# Mutations in a minibinder against the yeast fatty acid synthase carrier domain

The target is the carrier domain of fatty acid synthase subunit alpha from Saccharomyces cerevisiae.

Target sequence: VKASLLLHVLVAHKLKKSLDSIPMSKTIKDLVGGKSTVQNEILGDLGKEFGTTPEKPEETPLEELAETFQDTFSGA

Starting binder: GININIEILKTKEGVWFYAEDEDFENALEIIEEMEKLAAEYKNLEIVDVQIVVDKKGKYDFFLRGKYKQ

Folding the sequences together gives this model.
């Protein structure tokens, strides 16, 4: 499966926004605007779905995060 | 006619179904097709359905299935 699309879907779904309103050049921290509870929920969901936790995931642009996940993610 | 492209994203916990469309009149048809696709998976329980619209009037459709234990 394509990690970038899954990441985009997970973040957009959690934030209740369209995919087009979630730029992949932004970080999770940027997207949640300092709401740490939402940030932690997203990070938890990512860990469950991708099975890894990159260094400082909330400060990594989504496009880079997806590349990291793609390297380790081999889902179905 | 409508052109419905449903993305199927398989994970260890289940399956995500995602689609987008510019016309809300298609929403029921899209959700029903997602449900049909989900029903083809053994032991998959639908646990969430979400529809989101942006300011340009485009809709994103999310359906999440999780495998039963």
């Amino acid at each position: 499966v394509k990690a970038s699309l899954l990441l985009h879907v997970l973040v957009a779904h959690k934030l209740k926004k369209s995919l087009d309103s979630i730029p992949m050049s932004k970080t999770i921290k940027d997207l949640v605007g300092g709401k740490s509870t939402v940030q932690n929920e997203i990070l938890g969901d990512l860990g469950k779905e991708f099975g890894t936790t990159p260094e400082k995931p909330e400060e990594t642009p989504l496009e880079e995060l997806a590349e990291t996940f793609q390297d380790t993610f081999s889902g179905a | 006619g409508i052109n419905i492209n449903i993305e199927i994203l398989k994970t260890k916990e289940g399956v995500w179904f995602y689609a987008e469309d510019e016309d809300f009149e298609n929403a029921l048809e899209i959700i029903e097709e997602m449900e049909k696709l989900a029903a083809e998976y053994k032991n998959l329980e639908i646990v969430d359905v979400q529809i989101v619209v942006d300011k340009k009037g485009k809709y994103d459709f999310f359906l999440r299935g999780k495998y039963k234990q």

All structures and binding outcomes here are computed predictions, and none has been tested by experiment.

## The sheet face

With Glu7Phe, Glu13Asp, Tyr18Trp and Asp60Thr, the complex is predicted to form far less readily than with the starting binder, which remains the template. On strand 4, Thr60 still touches target Ser18 but lacks the hydrogen bond from Asp60 to the backbone of target Leu19. Trp18 gains contact with target Leu5 as Phe7 loses it, and Asp13 keeps a negative charge near target Glu49. Binder Thr11 also loses its bond to that glutamate. The missing hydrogen bonds may matter, but no mutation is isolated.

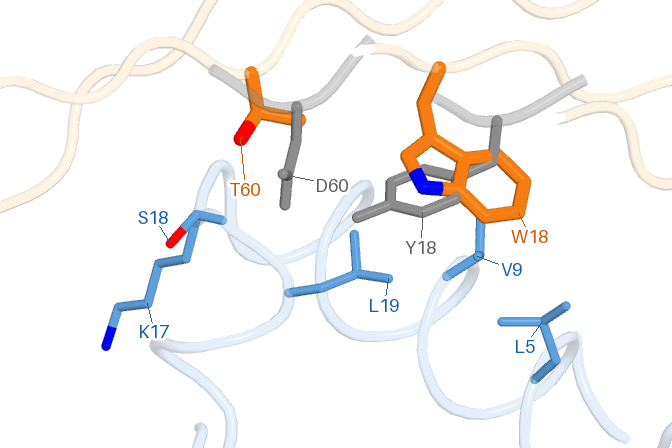
Tyr18Trp and Asp60Thr beside target Leu5, Val9, Lys17, Ser18 and Leu19, with old side chains gray, new ones orange and target residues blue. The close-ups each come from a single predicted structure, whose polar contacts are dashed; the discussion ignores those that don't recur across predictions.

The Leu9Ser mutant's predicted grip is far looser than the template's. Leu9, on strand 1, rests against the target's helical Leu5, Leu6 and Val9, whereas the mutant cannot be placed reliably. A small polar side chain probably fails to cover this hydrophobic patch.

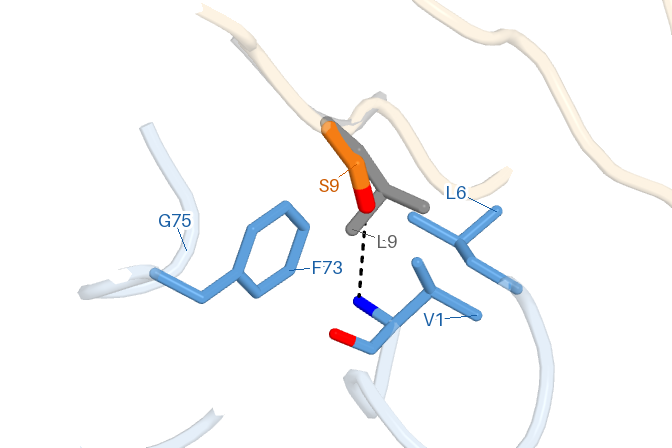
Leu9Ser, with the old binder superposed on the new pose, and target Val1, Leu6, Phe73 and Gly75.

The computed effect of Lys58Ala on binding is about neutral, and the template stays. Strand 4 loses its salt bridge to target Asp20, while binder Asp54 moves against that residue and the backbone of binder Lys55 hydrogen-bonds to it. The bridge seems dispensable, perhaps because these contacts compensate.

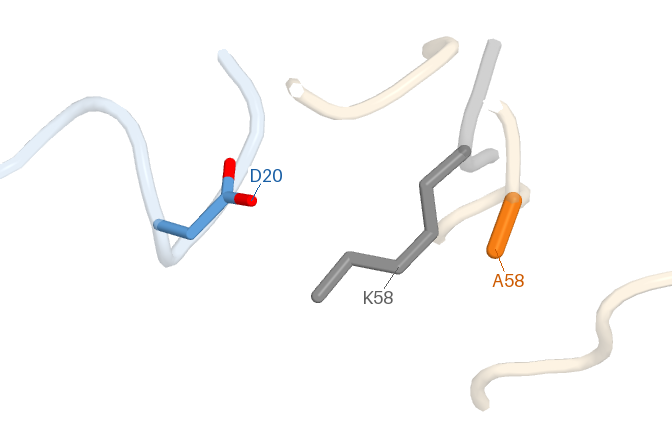
Lys58Ala beside target Asp20.

After Trp16His, Gln50Asn and Asp54Gly, modelled binding moves downward from the template. Trp16, on strand 2, spans target Leu6, Val9, Leu10 and His13; of these, the smaller histidine retains only Leu6, though it bonds to target Glu49. On strand 3, Asn50 still bonds to target His13 but no longer reaches target Lys16. Gly54 removes a like charge near target Asp20, a relief that the lost packing may outweigh.

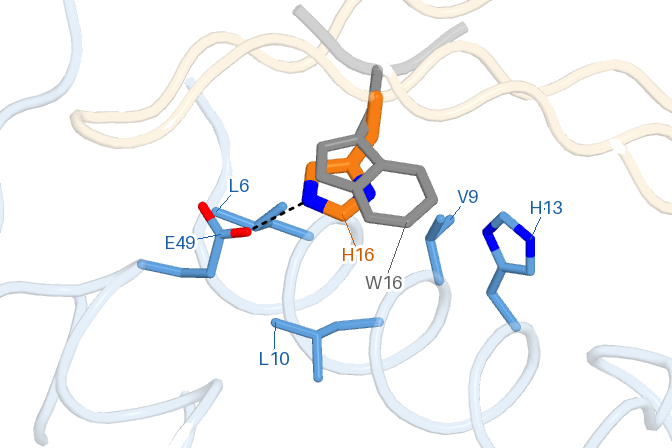
Trp16His beside target Leu6, Val9, Leu10, His13 and Glu49.

Leu9Pro registers as a large predicted regression from the template. The leucine's contacts with target Leu5, Leu6 and Val9 give way to an uncertain binding arrangement. Like serine, proline lacks leucine's hydrophobic reach, and it may also distort the strand because it has no backbone amide hydrogen.

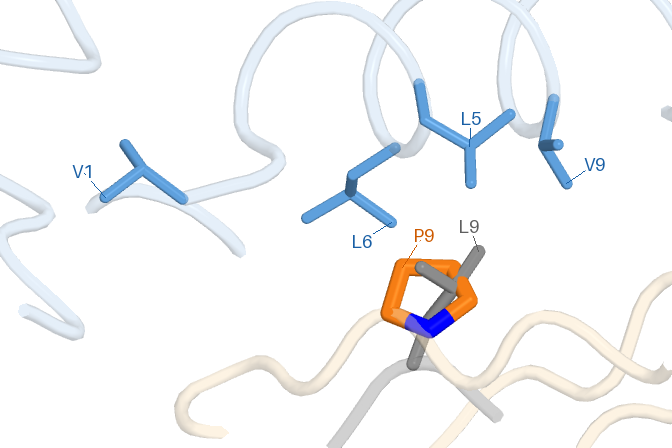
Leu9Pro with target Val1, Leu5, Leu6 and Val9.

For Leu9Met, Glu13His, Trp16Met and Arg64Tyr, the model expects binding to fall sharply. Flexible methionines replace the leucine and tryptophan that cover target Leu6 and Val9. Near target Glu49, the binder gives up both the like charge of Glu13 and the salt-bridging Arg64. No dependable complex emerges, so the loss cannot be apportioned, and the template stands.

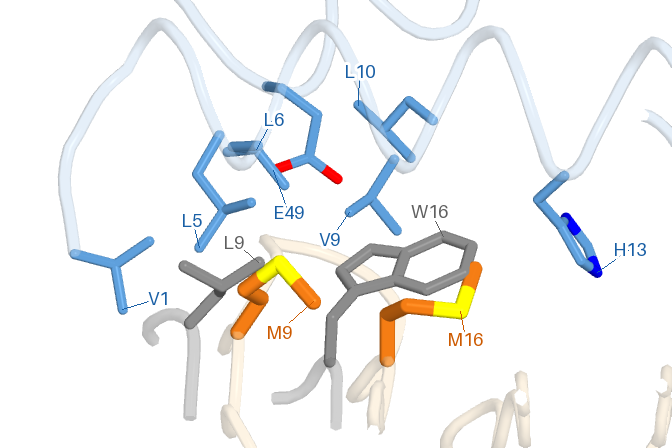
Leu9Met and Trp16Met with target Val1, Leu5, Leu6, Val9, Leu10, His13 and Glu49.

## Strands 1 and 2 and their loops

With Glu7Met, Tyr18Ile and Arg64Lys, the complex is predicted to form more readily, and this mutant becomes the template. Met7 touches target Leu5 as the glutamate did, plausibly offering a better nonpolar match. Ile18 keeps target Val9 but lets go of target Leu19. Lys64 does not preserve the salt bridge to target Glu49, which instead bonds to the backbone of binder Lys12 and Glu13. The gain belongs to the set as a whole.

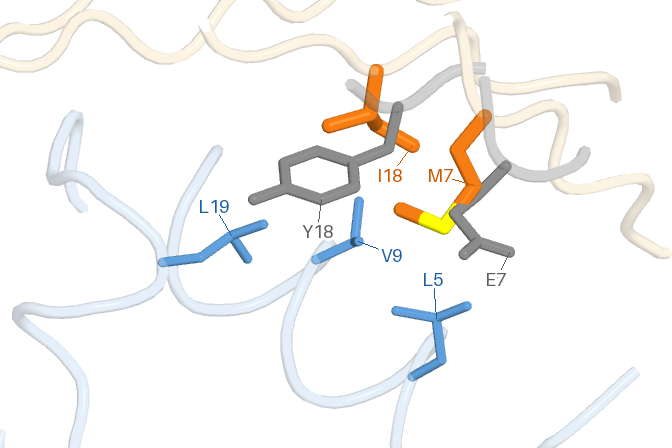
Tyr18Ile and Glu7Met beside target Leu5, Val9 and Leu19.

The Ile18Tyr revertant's modelled grip is looser than the new template's, so isoleucine stays. Tyrosine regains target Leu19 alongside Val9, but the binder loop loses its backbone bonds to target Glu49, and binder Glu13 again brings a like charge close. In this background, isoleucine may allow the loop to sit more favorably.

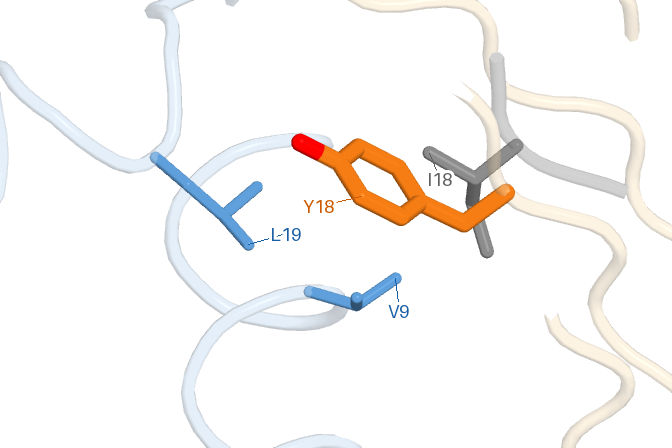
Ile18Tyr beside target Val9 and Leu19.

The predicted effect of Ile2Leu is essentially neutral, and it is not retained. Neither side chain makes lasting contact with the target from this N-terminal loop position. Binder Leu9 loses contact with target Leu6 at no evident cost.

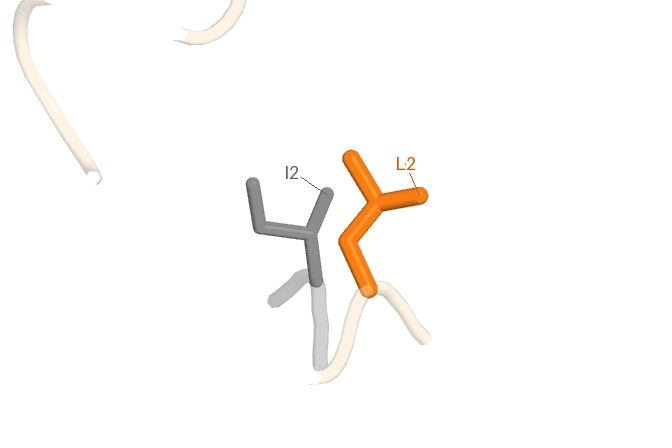
Ile2Leu, with no target residue near enough to draw.

After Thr11Ser, modelled binding moves upward, and the mutant becomes the template. In the loop between strands 1 and 2, both residues touch target Leu6 and hydrogen-bond to target Glu49. Elsewhere, binder Glu20 meets target Leu19 and the backbone of binder Lys55 bonds to target Asp20, while binder Glu13 loses its backbone bond. Removing a methyl group may let the binder settle differently, but the local contacts do not explain the gain.

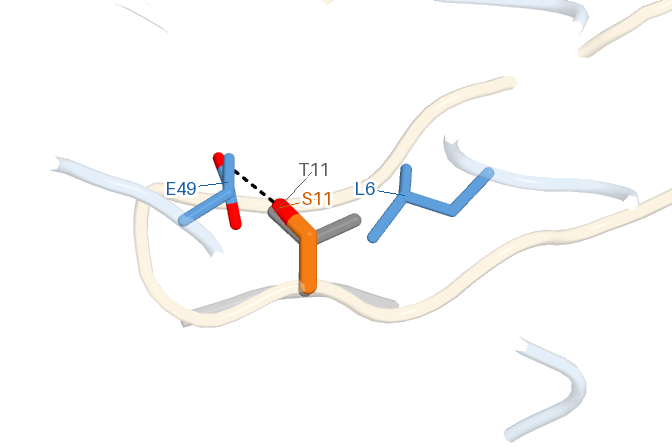
Thr11Ser beside target Leu6 and Glu49.

The combination of Ser11Phe, Trp16Tyr, Val53His and Asp54His registers as a predicted regression from the template. Phe11 retains target Leu6 but has no hydroxyl for target Glu49, and Tyr16 exchanges target Leu10 for Leu6. His53 remains peripheral, while His54 replaces a like charge near target Asp20 with a hydrogen bond. Losses at binder positions 11 and 16 may outweigh that new bond.

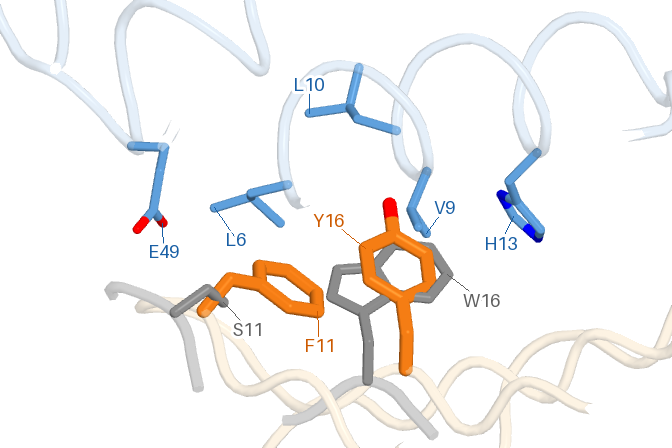
Trp16Tyr and Ser11Phe beside target Leu6, Val9, Leu10, His13 and Glu49.

For Glu13Ala, the model expects binding to fall, and the template is kept. The loop's Glu13 lies against target Glu49, which alanine only grazes. Binder Trp16 also loses target Leu10, and binder Glu20 loses target Leu19. Removing an acid beside another acid apparently does not help when packing is lost with it.

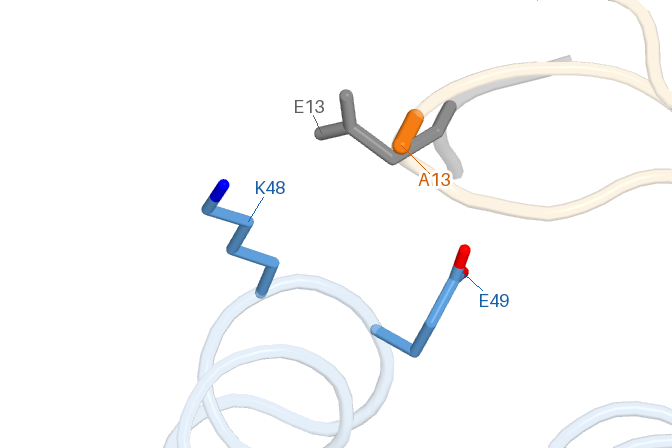
Glu13Ala beside target Lys48 and Glu49.

## Strand 3 and its neighbors

With Glu20Pro, Val49Ile and Gln50Leu, the complex is predicted to form about as readily, leaving the template unchanged. Leu50 preserves packing against target His13 and Lys16 without the glutamine's bond to the histidine backbone, suggesting that this bond is not essential. Pro20 largely withdraws from target Leu19, and binder position 49 stays out of steady contact.

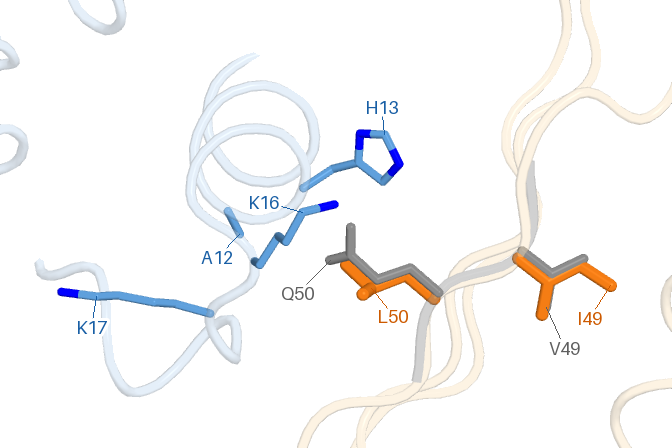
Gln50Leu and Val49Ile with target Ala12, His13, Lys16 and Lys17.

The mutant carrying Trp16Gln, Gln50Glu and Asp60Asn has a far looser predicted grip than the template, and no trustworthy placement. Gln16 lacks the ring that covers target Val9, Leu10 and His13. Glu50 cannot donate a side-chain hydrogen bond to the target His13 backbone, and Asn60 removes the charge beside the target Leu19 backbone. Any of these could contribute.

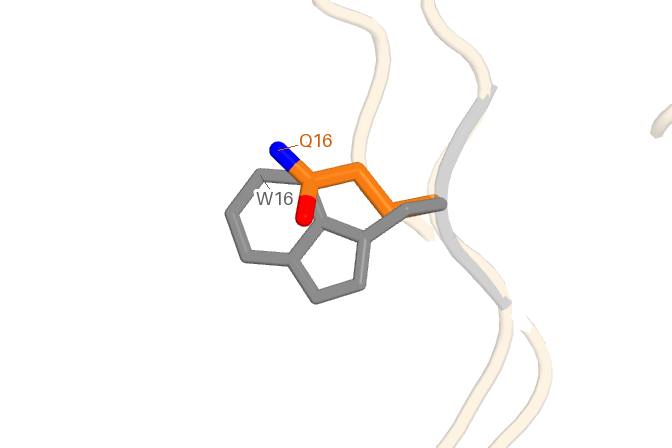
Trp16Gln, with the old binder superposed on the new pose and no target residue near enough to draw.

The computed effect of Glu13Ala, Ile18Tyr, Val53Glu and Lys58Ala is slightly positive, and all are carried into the template. Ala13 now nestles against target Lys48 and Glu49, and binder Lys12 forms a backbone-to-backbone bond with the latter. Tyr18 adds target Leu19 to Val9, while binder positions 53 and 58 have little or no contact before or after. Glu13Ala and Ile18Tyr each lower predicted binding when tried alone, so their effects appear to depend on context, perhaps through the seating of the loop.

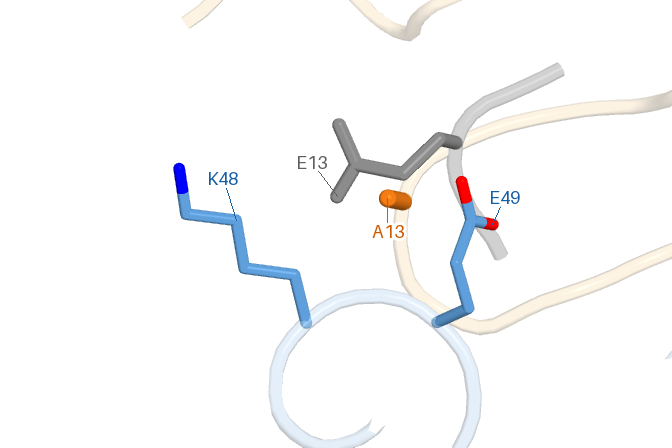
Glu13Ala with target Lys48 and Glu49.

## The loops and flanking strands

After Lys10Tyr, Tyr18Glu and Asp54Asn, modelled binding moves neither clearly up nor down, and the template stays. Tyr10 reaches target Val1, whereas the lysine only brushes target Leu6 and Phe73. Glu18 retains contact with target Val9 and Leu19, and Asn54 touches target Asp20 without a like charge. Binder Phe62, however, loses target Ala12 and His13, so gains and losses may cancel.

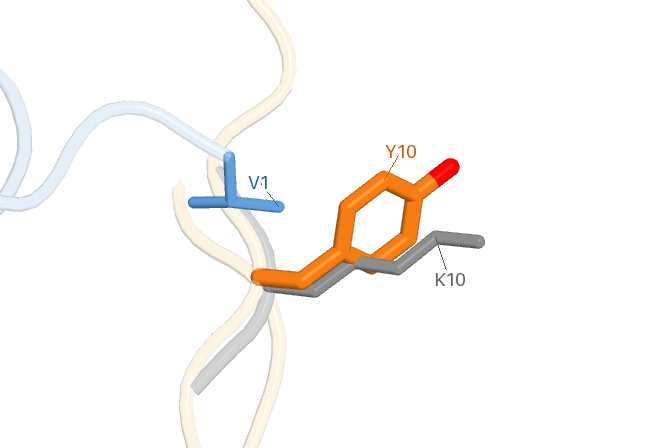
Lys10Tyr beside target Val1.

Together, Lys12His, Asp60Phe and Lys64Leu register as a large predicted regression, with no reliable bound arrangement. In the template, Lys12 bonds to the target Glu49 backbone and lies against target Phe50 and Gly51, while Lys64 is marginal. Phe60 is bulky and cannot reproduce the aspartate's bond to the target Leu19 backbone. That is a plausible cause, though it is not separated from the other mutations.

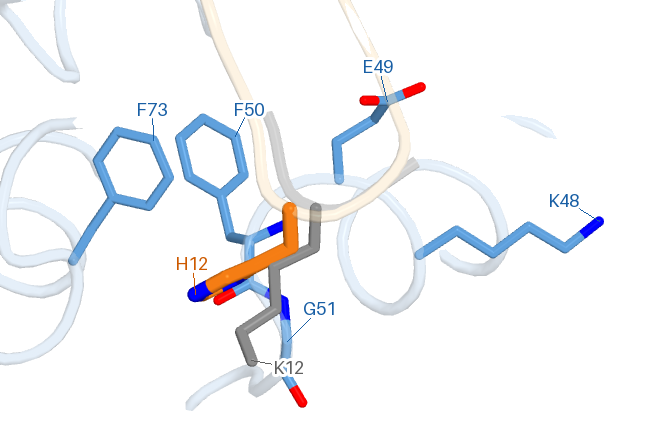
Lys12His with target Lys48, Glu49, Phe50, Gly51 and Phe73.

For Leu9Tyr, Gly14His, Asp54His and Lys55Asn, the model expects binding to fall steeply from the template and cannot place the mutant with confidence. Tyrosine may fit poorly where leucine meets target Leu5, Leu6 and Val9, and His14 adds bulk where glycine skims target Glu49. The other mutations alter residues that contact target Asp20. Their individual effects are unresolved.

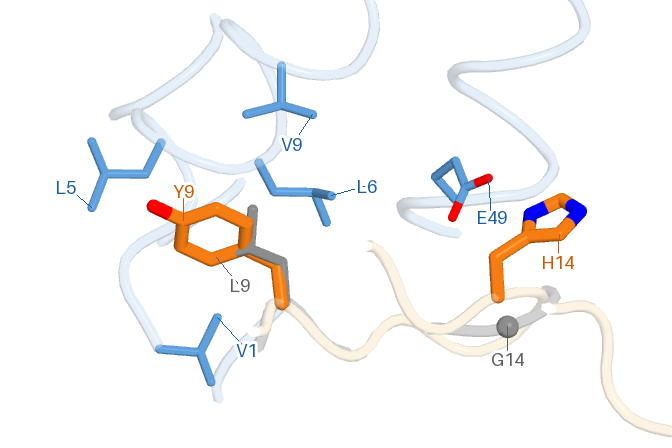
Leu9Tyr and Gly14His with target Val1, Leu5, Leu6, Val9 and Glu49.

## The whole interface

The best design is the template produced by Glu13Ala, Ile18Tyr, Val53Glu and Lys58Ala. It differs from the start by Glu7Met, Thr11Ser, Glu13Ala, Val53Glu, Lys58Ala and Arg64Lys. Its predicted binding is far better than the starting binder's, and its interface is modelled confidently.

Final binder: GININIMILKSKAGVWFYAEDEDFENALEIIEEMEKLAAEYKNLEIVDVQIVEDKKGAYDFFLKGKYKQ

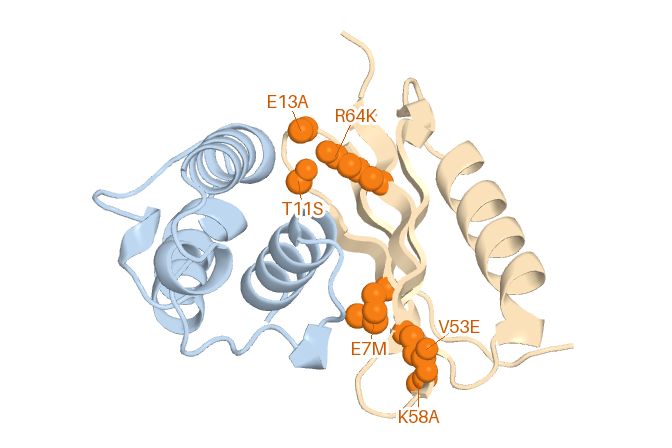
The final complex, with the target pale blue, the binder pale orange and side chains that differ from the start as orange spheres.

The predictions favor a sheet that covers target Leu5, Leu6, Val9, Leu10 and Leu19 with well-fitted hydrophobic side chains, here Met7, Leu9, Trp16, Tyr18 and Phe62. The evidence is strongest for binder Leu9, where serine or proline alone is very damaging. Every mutant replacing Trp16 also fares worse, although each carries other mutations. Binder position 18 is more tolerant, and its preference depends on the background.

Around this core, the predictions favor a small hydroxyl side chain at binder position 11, in a loop whose backbone can bond to target Glu49. They also favor keeping Asp60 against the target Leu19 backbone, since all its replacements occur in combinations that fare far worse. Binder position 50 appears to suit a side chain that reaches target His13 and Lys16, whereas the salt bridges from positions 58 and 64 seem expendable. The changes to avoid are those that uncover the hydrophobic patch or sacrifice the hydrogen bonds at positions 11 and 60, and removing a like charge does not by itself ensure better predicted binding.